Biochemist: What is the target, and where does the binder sit?

Structural biologist: It is a YafO family toxin from a type II toxin-antitoxin system of Pseudomonadaceae. The site spans helices, strands and loops, and the minibinder meets it with three helices and a loop. Every structure and binding effect here comes from computation, not experiment.

Biochemist: The target sequence is: MKAIVRINPRTYDSFFAPVAKQYPGLIDKLIRDFKRYVDSDRNYQPSYFGRDCPYVEPPLAYSSRLMHLHLNLSPSGFPHSKPRNDRTSDTALVYVRGELDDYQYSLLAVFHPDAHHLARDSKMMNYLARIAKDFREEY

The 71-residue starting binder, our first parent sequence, is: NVDYSEFEDFDDFFEDYEENPDEYEPDFEKYLEENGYPTGLDPDDLSDDELGKYGNLYMQALREYYEGKAQ

The predicted pose of the binder on its target:
């Protein structure tokens, strides 16, 4: 089944527009590559995709099913020999999958740089988690 | 000041937490620290099983936080 992958319109200006200026073409590439990644049940993995796992803090981030996918934006990406769970970085794609319509994905943010520092900001994380919850109530 | 006794149960509290997390988060974070829960963990250092474990632990801590306040 073919996934529907969209940038969340509520988060684009704050969480995608800055990285789009720094890396022209990245957002379009990310949408195409993420769609192929989830359509393949994550068997297709571009070299810049790394570990893909949930957030666990704050509680609302966990309960709303916020996920993060590590990205390596260097020209070479992650080394092919590196096991996926070791492919971590300080850049992350934050996303959520639909609840009822599990072919729906909302891309919420690219945290770059300092993704670990940004993820410790509970106010920002609760903001994204609330949007993820709203998405999952709709889809 | 939140009157926790006006919530019917944890699920009723959790609905308000979901709508207003910033009203609870500073006090809940203090609760975690005072009760010896790990905070500020780096997910990169945790296995997938540990991530699930800690996610569930923090949800249970939130329930305990509410239950202590609602007494």
């Amino acid at each position: 089944m073919k996934a529907i992958v969209r940038i969340n319109p509520r988060t684009y200006d704050s969480f995608f527009a800055p990285v789009a200026k720094q890396y022209p073409g990245l957002i379009d590439k990310l949408i195409r590559d993420f769609k192929r990644y989830v359509d393949s049940d994550r068997n297709y993995q571009p070299s810049y995709f790394g570990r893909d796992c949930p957030y666990v803090e704050p509680p609302l981030a966990y309960s709303s099913r916020l996920m993060h996918l590590h990205l390596n934006l260097s020209p070479s990406g992650f080394p092919h020999s590196k096991p996926r769970n070791d492919r971590t970085s300080d850049t992350a794609l934050v996303y959520v999958r639909g609840e009822l319509d599990d072919y729906q994905y909302s891309l919420l943010a690219v945290f770059h740089p300092d993704a670990h520092h940004l993820a410790r900001d509970s106010k920002m994380m609760n903001y994204l988690a609330r949007i993820a919850k709203d998405f999952r109530e709709e889809y | 000041n939140v009157d926790y006794s006006e919530f019917e149960d944890f699920d009723d509290f959790f609905e308000d937490y979901e709508e207003n997390p910033d009203e609870y988060e500073p006090d809940f974070e203090k609760y975690l620290e005072e009760n010896g829960y790990p905070t500020g963990l780096d997910p990169d250092d945790l296995s997938d099983d540990e991530l699930g474990k800690y996610g569930n632990l923090y949800m249970q801590a939130l329930r305990e936080y509410y239950e202590g306040k609602a007494q």

Each trial is compared with the parent sequence, the best so far. In the binder's loop, Asp44 hydrogen-bonds to target His70 and His116 and rests against Thr88. Does Asp44His weaken binding?

Structural biologist: Yes, predicted binding is much weaker, with no reliable placement of the binder. A small carboxylate probably suits those histidines better than another ring.

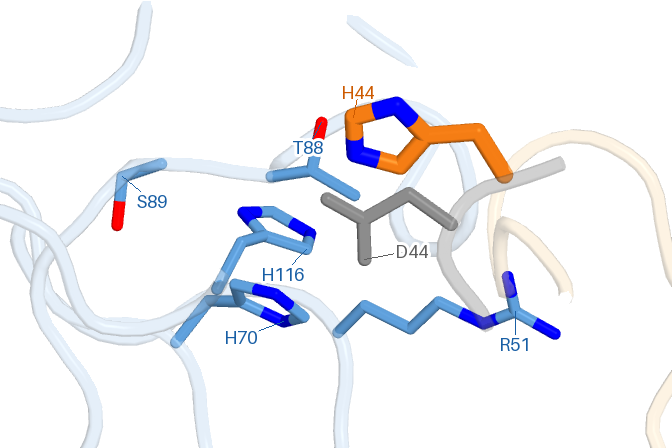
Asp44His, with the old side chain gray, the new one orange, and target residues including His70 and His116 blue. Here and below, any dashes link polar atoms that lie close in one sampled model; a bond that most other predictions lack is treated as absent in the text.

Biochemist: Loop residue Thr39 grazes target Glu57. Does Thr39Phe give better affinity?

Structural biologist: No, predicted affinity is about equal. The ring lies against Glu57 to no evident advantage, so the parent sequence stays.

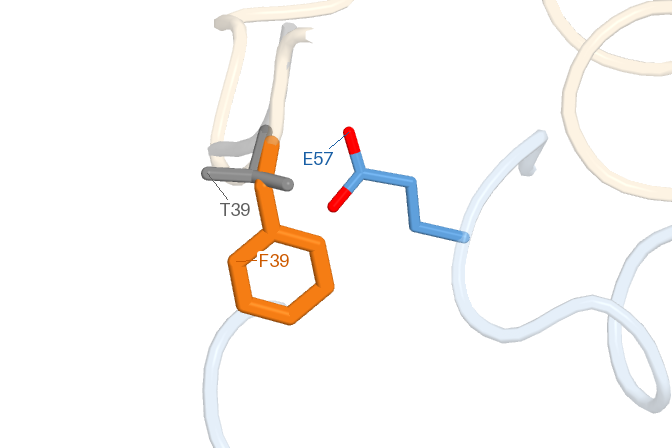
Thr39Phe beside target Glu57.

Biochemist: Tyr58, in binder helix 3, contacts target Val56 and Glu57. Is Tyr58Gly a stronger binder or a weaker one?

Structural biologist: Stronger, by prediction, and it becomes the parent sequence. Gly58 only brushes target Pro59, but binder Leu41 now packs against Glu57. Removing the ring may let the loop settle closer.

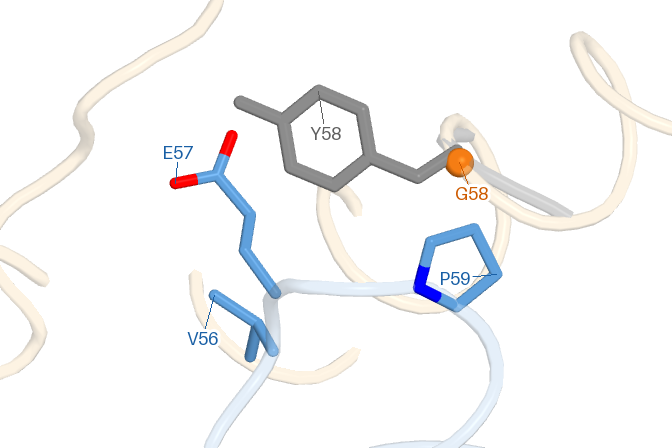
Tyr58Gly with target Val56, Glu57 and Pro59.

Biochemist: Leu51, also in helix 3, sits against target Cys53, Pro54 and Val56. Any binding benefit from Leu51Pro?

Structural biologist: None. It's a large predicted liability, leaving the binding mode uncertain. Proline likely both sacrifices hydrophobic contact and distorts the helix.

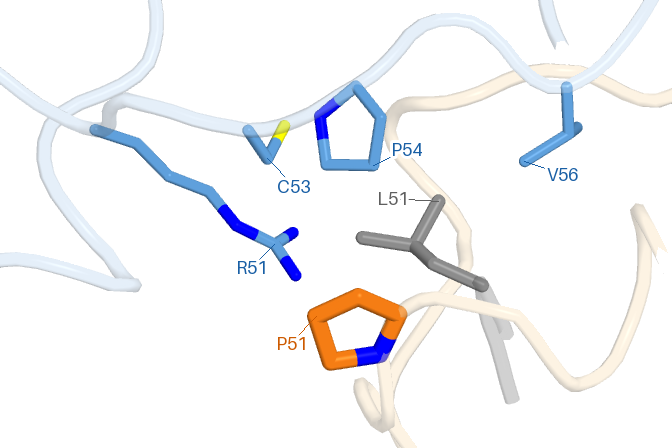
Leu51Pro overlaid on the parent pose, with target Cys53, Pro54 and Val56.

Biochemist: Tyr17, in binder helix 1, now lightly touches target Pro59, Leu60 and Asn126. Does Tyr17Phe damage the interface?

Structural biologist: Yes, binding is expected to suffer. Phe17 keeps only a glancing contact with Pro59, so the hydroxyl may help seat the ring.

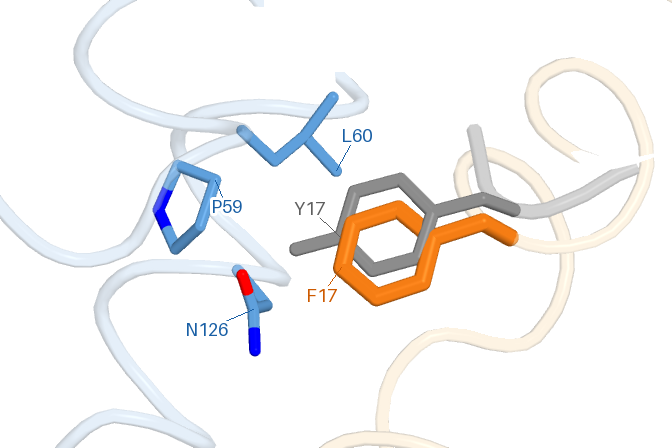
Tyr17Phe with target Pro59, Leu60 and Asn126.

Biochemist: Binder Pro21, in helix 2, contacts target Leu60 and Asn126, Thr39 grazes target Glu57, and Asp48, in helix 3, salt-bridges target Arg51. Does Pro21Val/Thr39Asp/Asp48Gly make a weaker binder?

Structural biologist: Yes, far weaker in the model. Val21 keeps only Asn126, Asp39 has no stable partner, and Gly48 hardly reaches Arg51. The binder shifts, gaining some contacts but losing its loop's backbone hydrogen bonds to Glu57. The missing salt bridge may contribute, though no mutation can be singled out.

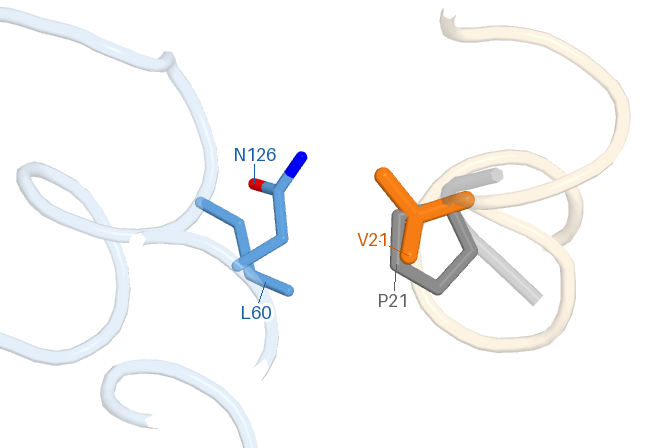
Pro21Val with target Leu60 and Asn126.

Biochemist: In the loop, Asp44 bonds to the target histidines and the Leu46 backbone to target Arg51. Does Asp44Tyr/Leu46Phe improve affinity?

Structural biologist: No, computed affinity is far poorer, and no dependable pose emerges. Losing Asp44 could be enough, given the earlier histidine result.

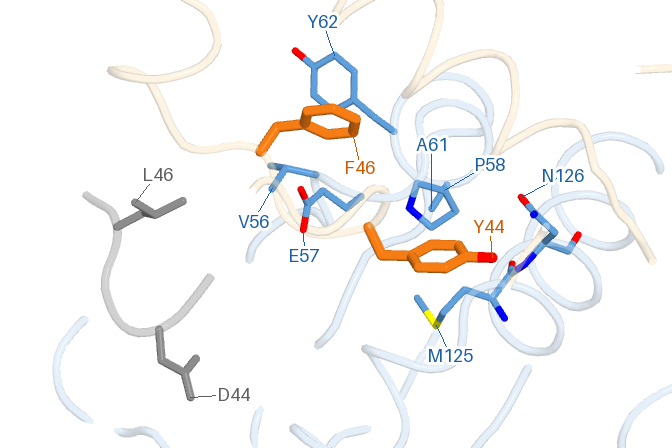
Asp44Tyr/Leu46Phe overlaid on the parent pose, with target residues including Val56, Glu57 and Tyr62.

Biochemist: Phe28, in binder helix 2, rests on target Pro59. Which describes Phe28Val, stronger or weaker?

Structural biologist: Much weaker, the prediction says, with the binder's position unresolved. Aromatic rings stack well on proline, and valine is probably too short to substitute.

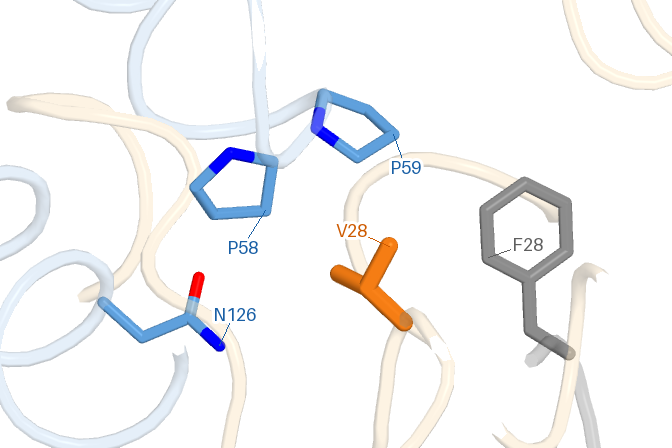
Phe28Val overlaid on the parent pose, with target Pro58, Pro59 and Asn126.

Biochemist: Binder Tyr17 skims the target's Pro59 patch, and the backbone of loop residue Gly40 hydrogen-bonds to target Glu57. Any benefit from Tyr17Lys/Gly40Asn?

Structural biologist: None. Modelled binding drops sharply, without a convincing pose. A charge near a nonpolar patch or a less flexible loop could be responsible.

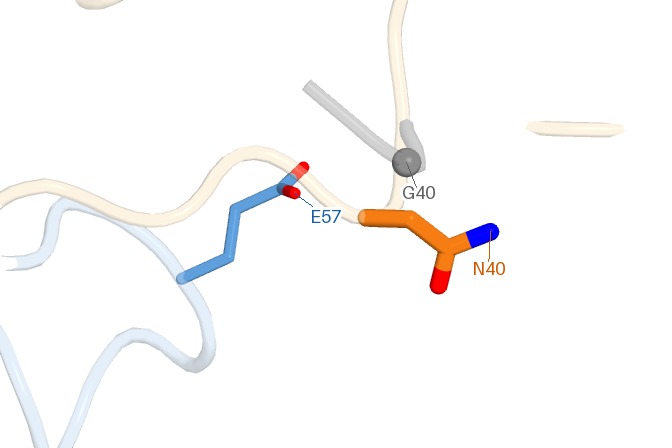
Gly40Asn overlaid on the parent pose, with target Glu57.

Biochemist: Can you tell me whether Gly40Arg alone, at that same backbone contact, damages the interface?

Structural biologist: Yes, predicted binding suffers badly, and the placement is unreliable. Glycine may permit a backbone shape that larger residues resist.

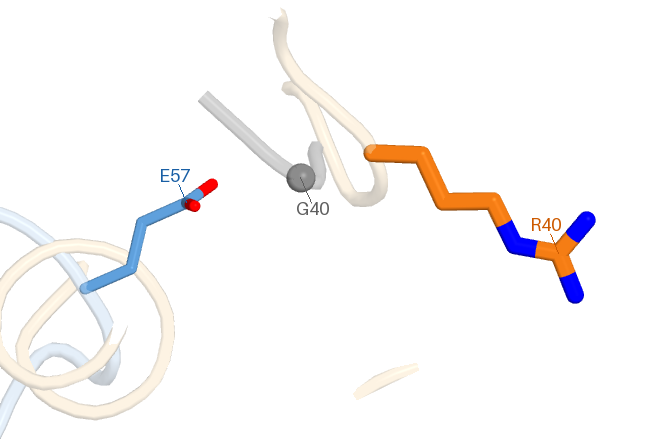
Gly40Arg overlaid on the parent pose, with target Glu57.

Biochemist: Phe14, in binder helix 1, just reaches target Ser63. Does Phe14Leu weaken binding?

Structural biologist: Yes, it is predicted to. Leu14 makes no consistent target contact, and binder Met59 loses its packing against target Tyr62. The ring may brace the binder's helices.

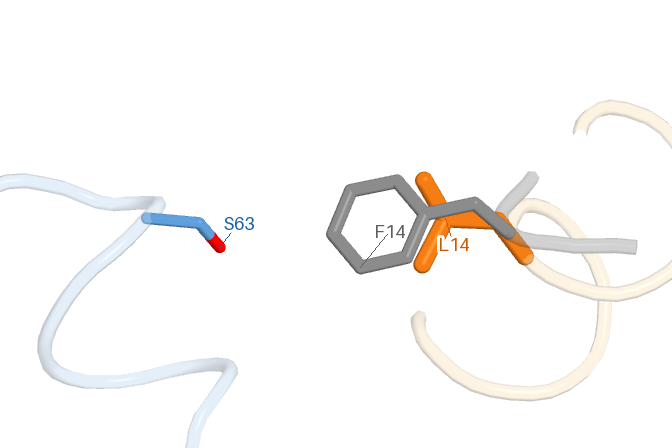
Phe14Leu with target Ser63.

Biochemist: Asp22, in binder helix 2, brushes target Lys123 and Asn126. Does Asp22Tyr give better affinity than the parent sequence?

Structural biologist: No, poorer computed affinity. Yet Tyr22 lies against Lys123 and hydrogen-bonds to its backbone, while binder Phe14 settles on target Ser63. These contacts don't explain the loss.

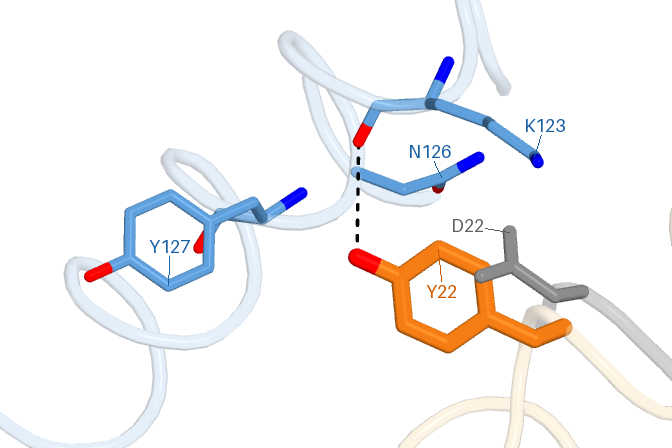
Asp22Tyr with target Lys123, Asn126 and Tyr127.

Biochemist: Binder Tyr17 skims the Pro59 patch, loop residue Ser47 grazes target Arg51, and Met59, in helix 3, contacts target Pro59, Tyr62 and Ser63. Is Tyr17Phe/Ser47Asp/Met59Gln stronger or weaker?

Structural biologist: Far weaker by prediction, with no clear binding mode. Tyr17Phe was already unfavorable alone, and a polar glutamine may further erode the packing.

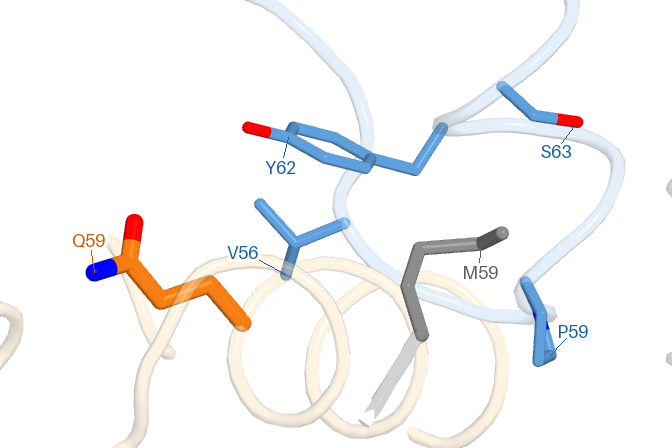
Met59Gln overlaid on the parent pose, with target Pro59, Tyr62 and Ser63.

Biochemist: Binder Asp44 engages the target histidines, and Asn56, in helix 3, hydrogen-bonds to and leans on target Tyr62. Any benefit from Asp44Asn/Asn56Phe?

Structural biologist: None. It's a severe modelled liability, and the pose is uncertain. Asparagine keeps aspartate's size, so the charge may matter, but losing the Asn56 hydrogen bond could also explain it.

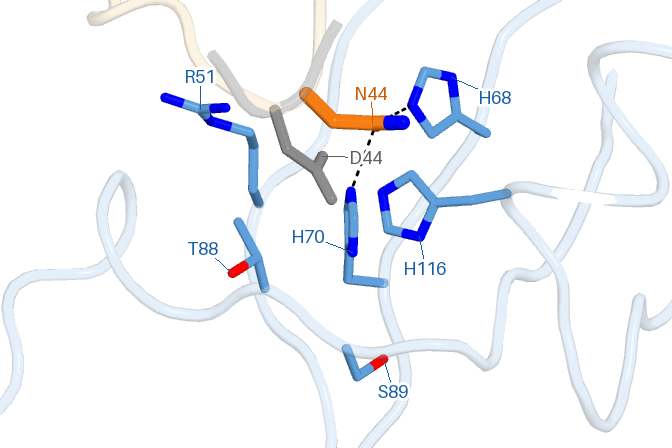
Asp44Asn with target His68, His70, Thr88 and His116.

Biochemist: Glu19, in binder helix 1, salt-bridges target Arg130 and Lys133, while loop residue Asp42 lightly touches target His116 and Arg120. Does Glu19Gln/Asp42Leu harm the interface?

Structural biologist: Yes, binding is expected to suffer greatly, with no trustworthy pose. Both mutations remove negative charge near basic target residues, a plausible cause, though their shares are unknown.

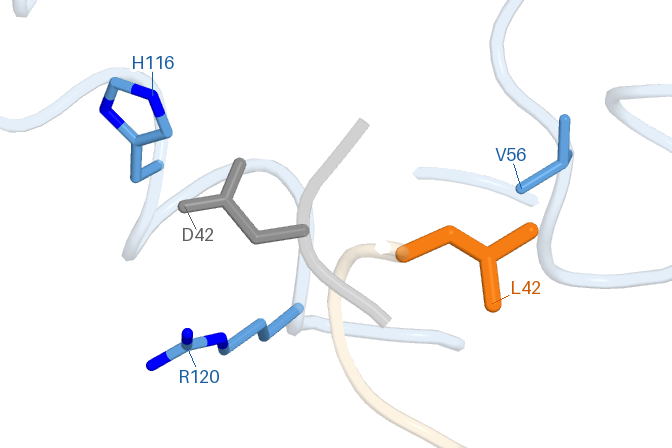
Asp42Leu overlaid on the parent pose, with target His116 and Arg120.

Biochemist: The binder loop's backbone bonds to target Glu57 through Gly40 and Leu41, which also packs there, and to target Arg51 through Leu46. Does Gly40Asp/Leu41Phe/Leu46Phe make a weaker binder?

Structural biologist: Yes, much weaker in the model, which cannot place it reliably. Replacing glycine is again a suspect, and aspartate might also repel Glu57.

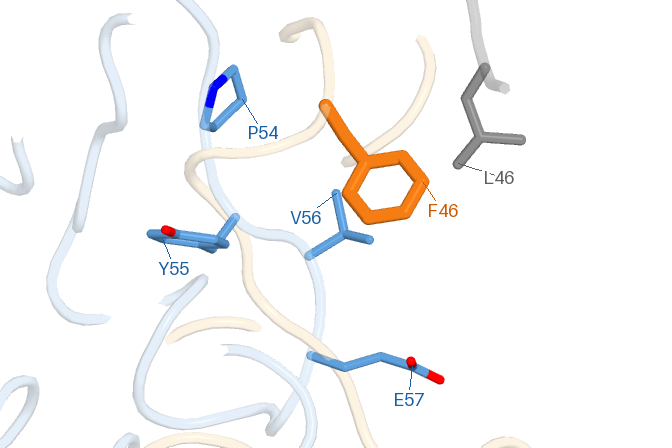
Leu46Phe overlaid on the parent pose, with target Pro54, Tyr55, Val56 and Glu57.

Biochemist: Glu18, in binder helix 1, contacts target Leu60 and salt-bridges Lys133, and binder Asp22 brushes target Lys123 and Asn126. Does Glu18Lys/Asp22Asn improve affinity?

Structural biologist: Yes, predicted affinity is better, and both mutations join the parent sequence. Lys18 packs against Leu60 and Lys133 without the salt bridge. Asn22 rests on Lys123 and hydrogen-bonds to its backbone and to Asn126. Elsewhere, binder Met59 loses target Tyr62, and binder Glu19 nears the like-charged target Asp134 and Glu137. The new hydrogen bonds may outweigh these costs, but neither mutation is tested alone.

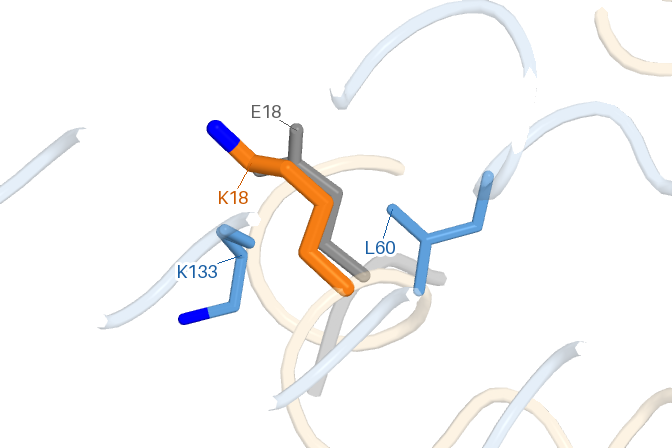
Glu18Lys with target Leu60 and Lys133.

Biochemist: Glu25, in binder helix 2, hydrogen-bonds to target Ser122 and Asn126, the Leu46 backbone bonds to target Arg51, and Lys53, in helix 3, has no stable target contact. Is Glu25Met/Leu46Tyr/Lys53Tyr stronger or weaker?

Structural biologist: A stronger binder by prediction, so all three are kept. Met25 lies against target Pro58 and Ser122, Tyr46 preserves the backbone bond, and Tyr53 finds no lasting target partner. Methionine's nonpolar contact may help, though its contribution isn't isolated.

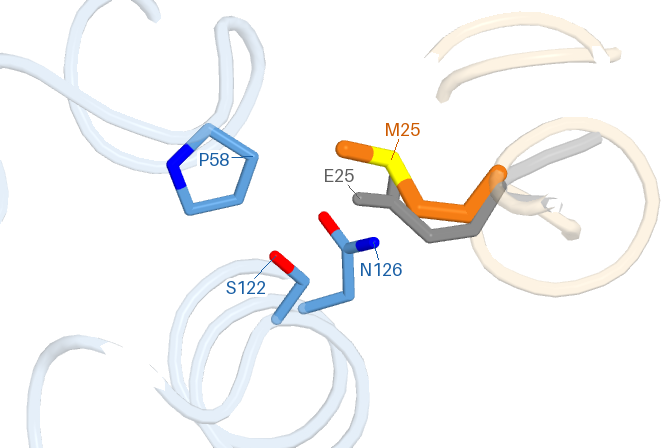
Glu25Met with target Pro58, Ser122 and Asn126.

Biochemist: Which design is best overall?

Structural biologist: The one carrying Glu18Lys/Asp22Asn/Glu25Met/Leu46Tyr/Lys53Tyr/Tyr58Gly. Its predicted binding is far better than the starting binder's, and its interface is confidently modelled. Its sequence is: NVDYSEFEDFDDFFEDYKENPNEYMPDFEKYLEENGYPTGLDPDDYSDDELGYYGNLGMQALREYYEGKAQ

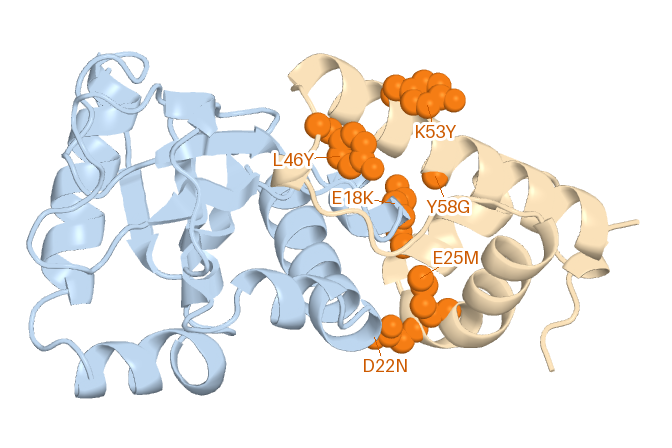
The whole final complex, with the target pale blue, the binder pale orange, and side chains that differ from the start as orange spheres.

Biochemist: So what does this target want from a binder?

Structural biologist: In the loop, the predictions favor a small acid, Asp44, facing target His70 and His116, and a glycine at 40, with backbone hydrogen bonds to target Glu57 and Arg51. On the helices, they favor hydrophobic Leu51 against target Cys53, Pro54 and Val56, aromatic Phe28 on target Pro59, and keeping Phe14 and Tyr17. At binder position 58, glycine beats tyrosine.

Evidence from combined mutations is less direct. It supports a neutral amide at binder position 22, methionines at 25 and 59, Asn56 facing target Tyr62, and acids at 19 and 48 facing target Lys133 and Arg51, respectively. The predictions argue against replacing binder Gly40 or Asp44, putting proline at 51 or tyrosine at 22, and shrinking the rings at 14 or 28.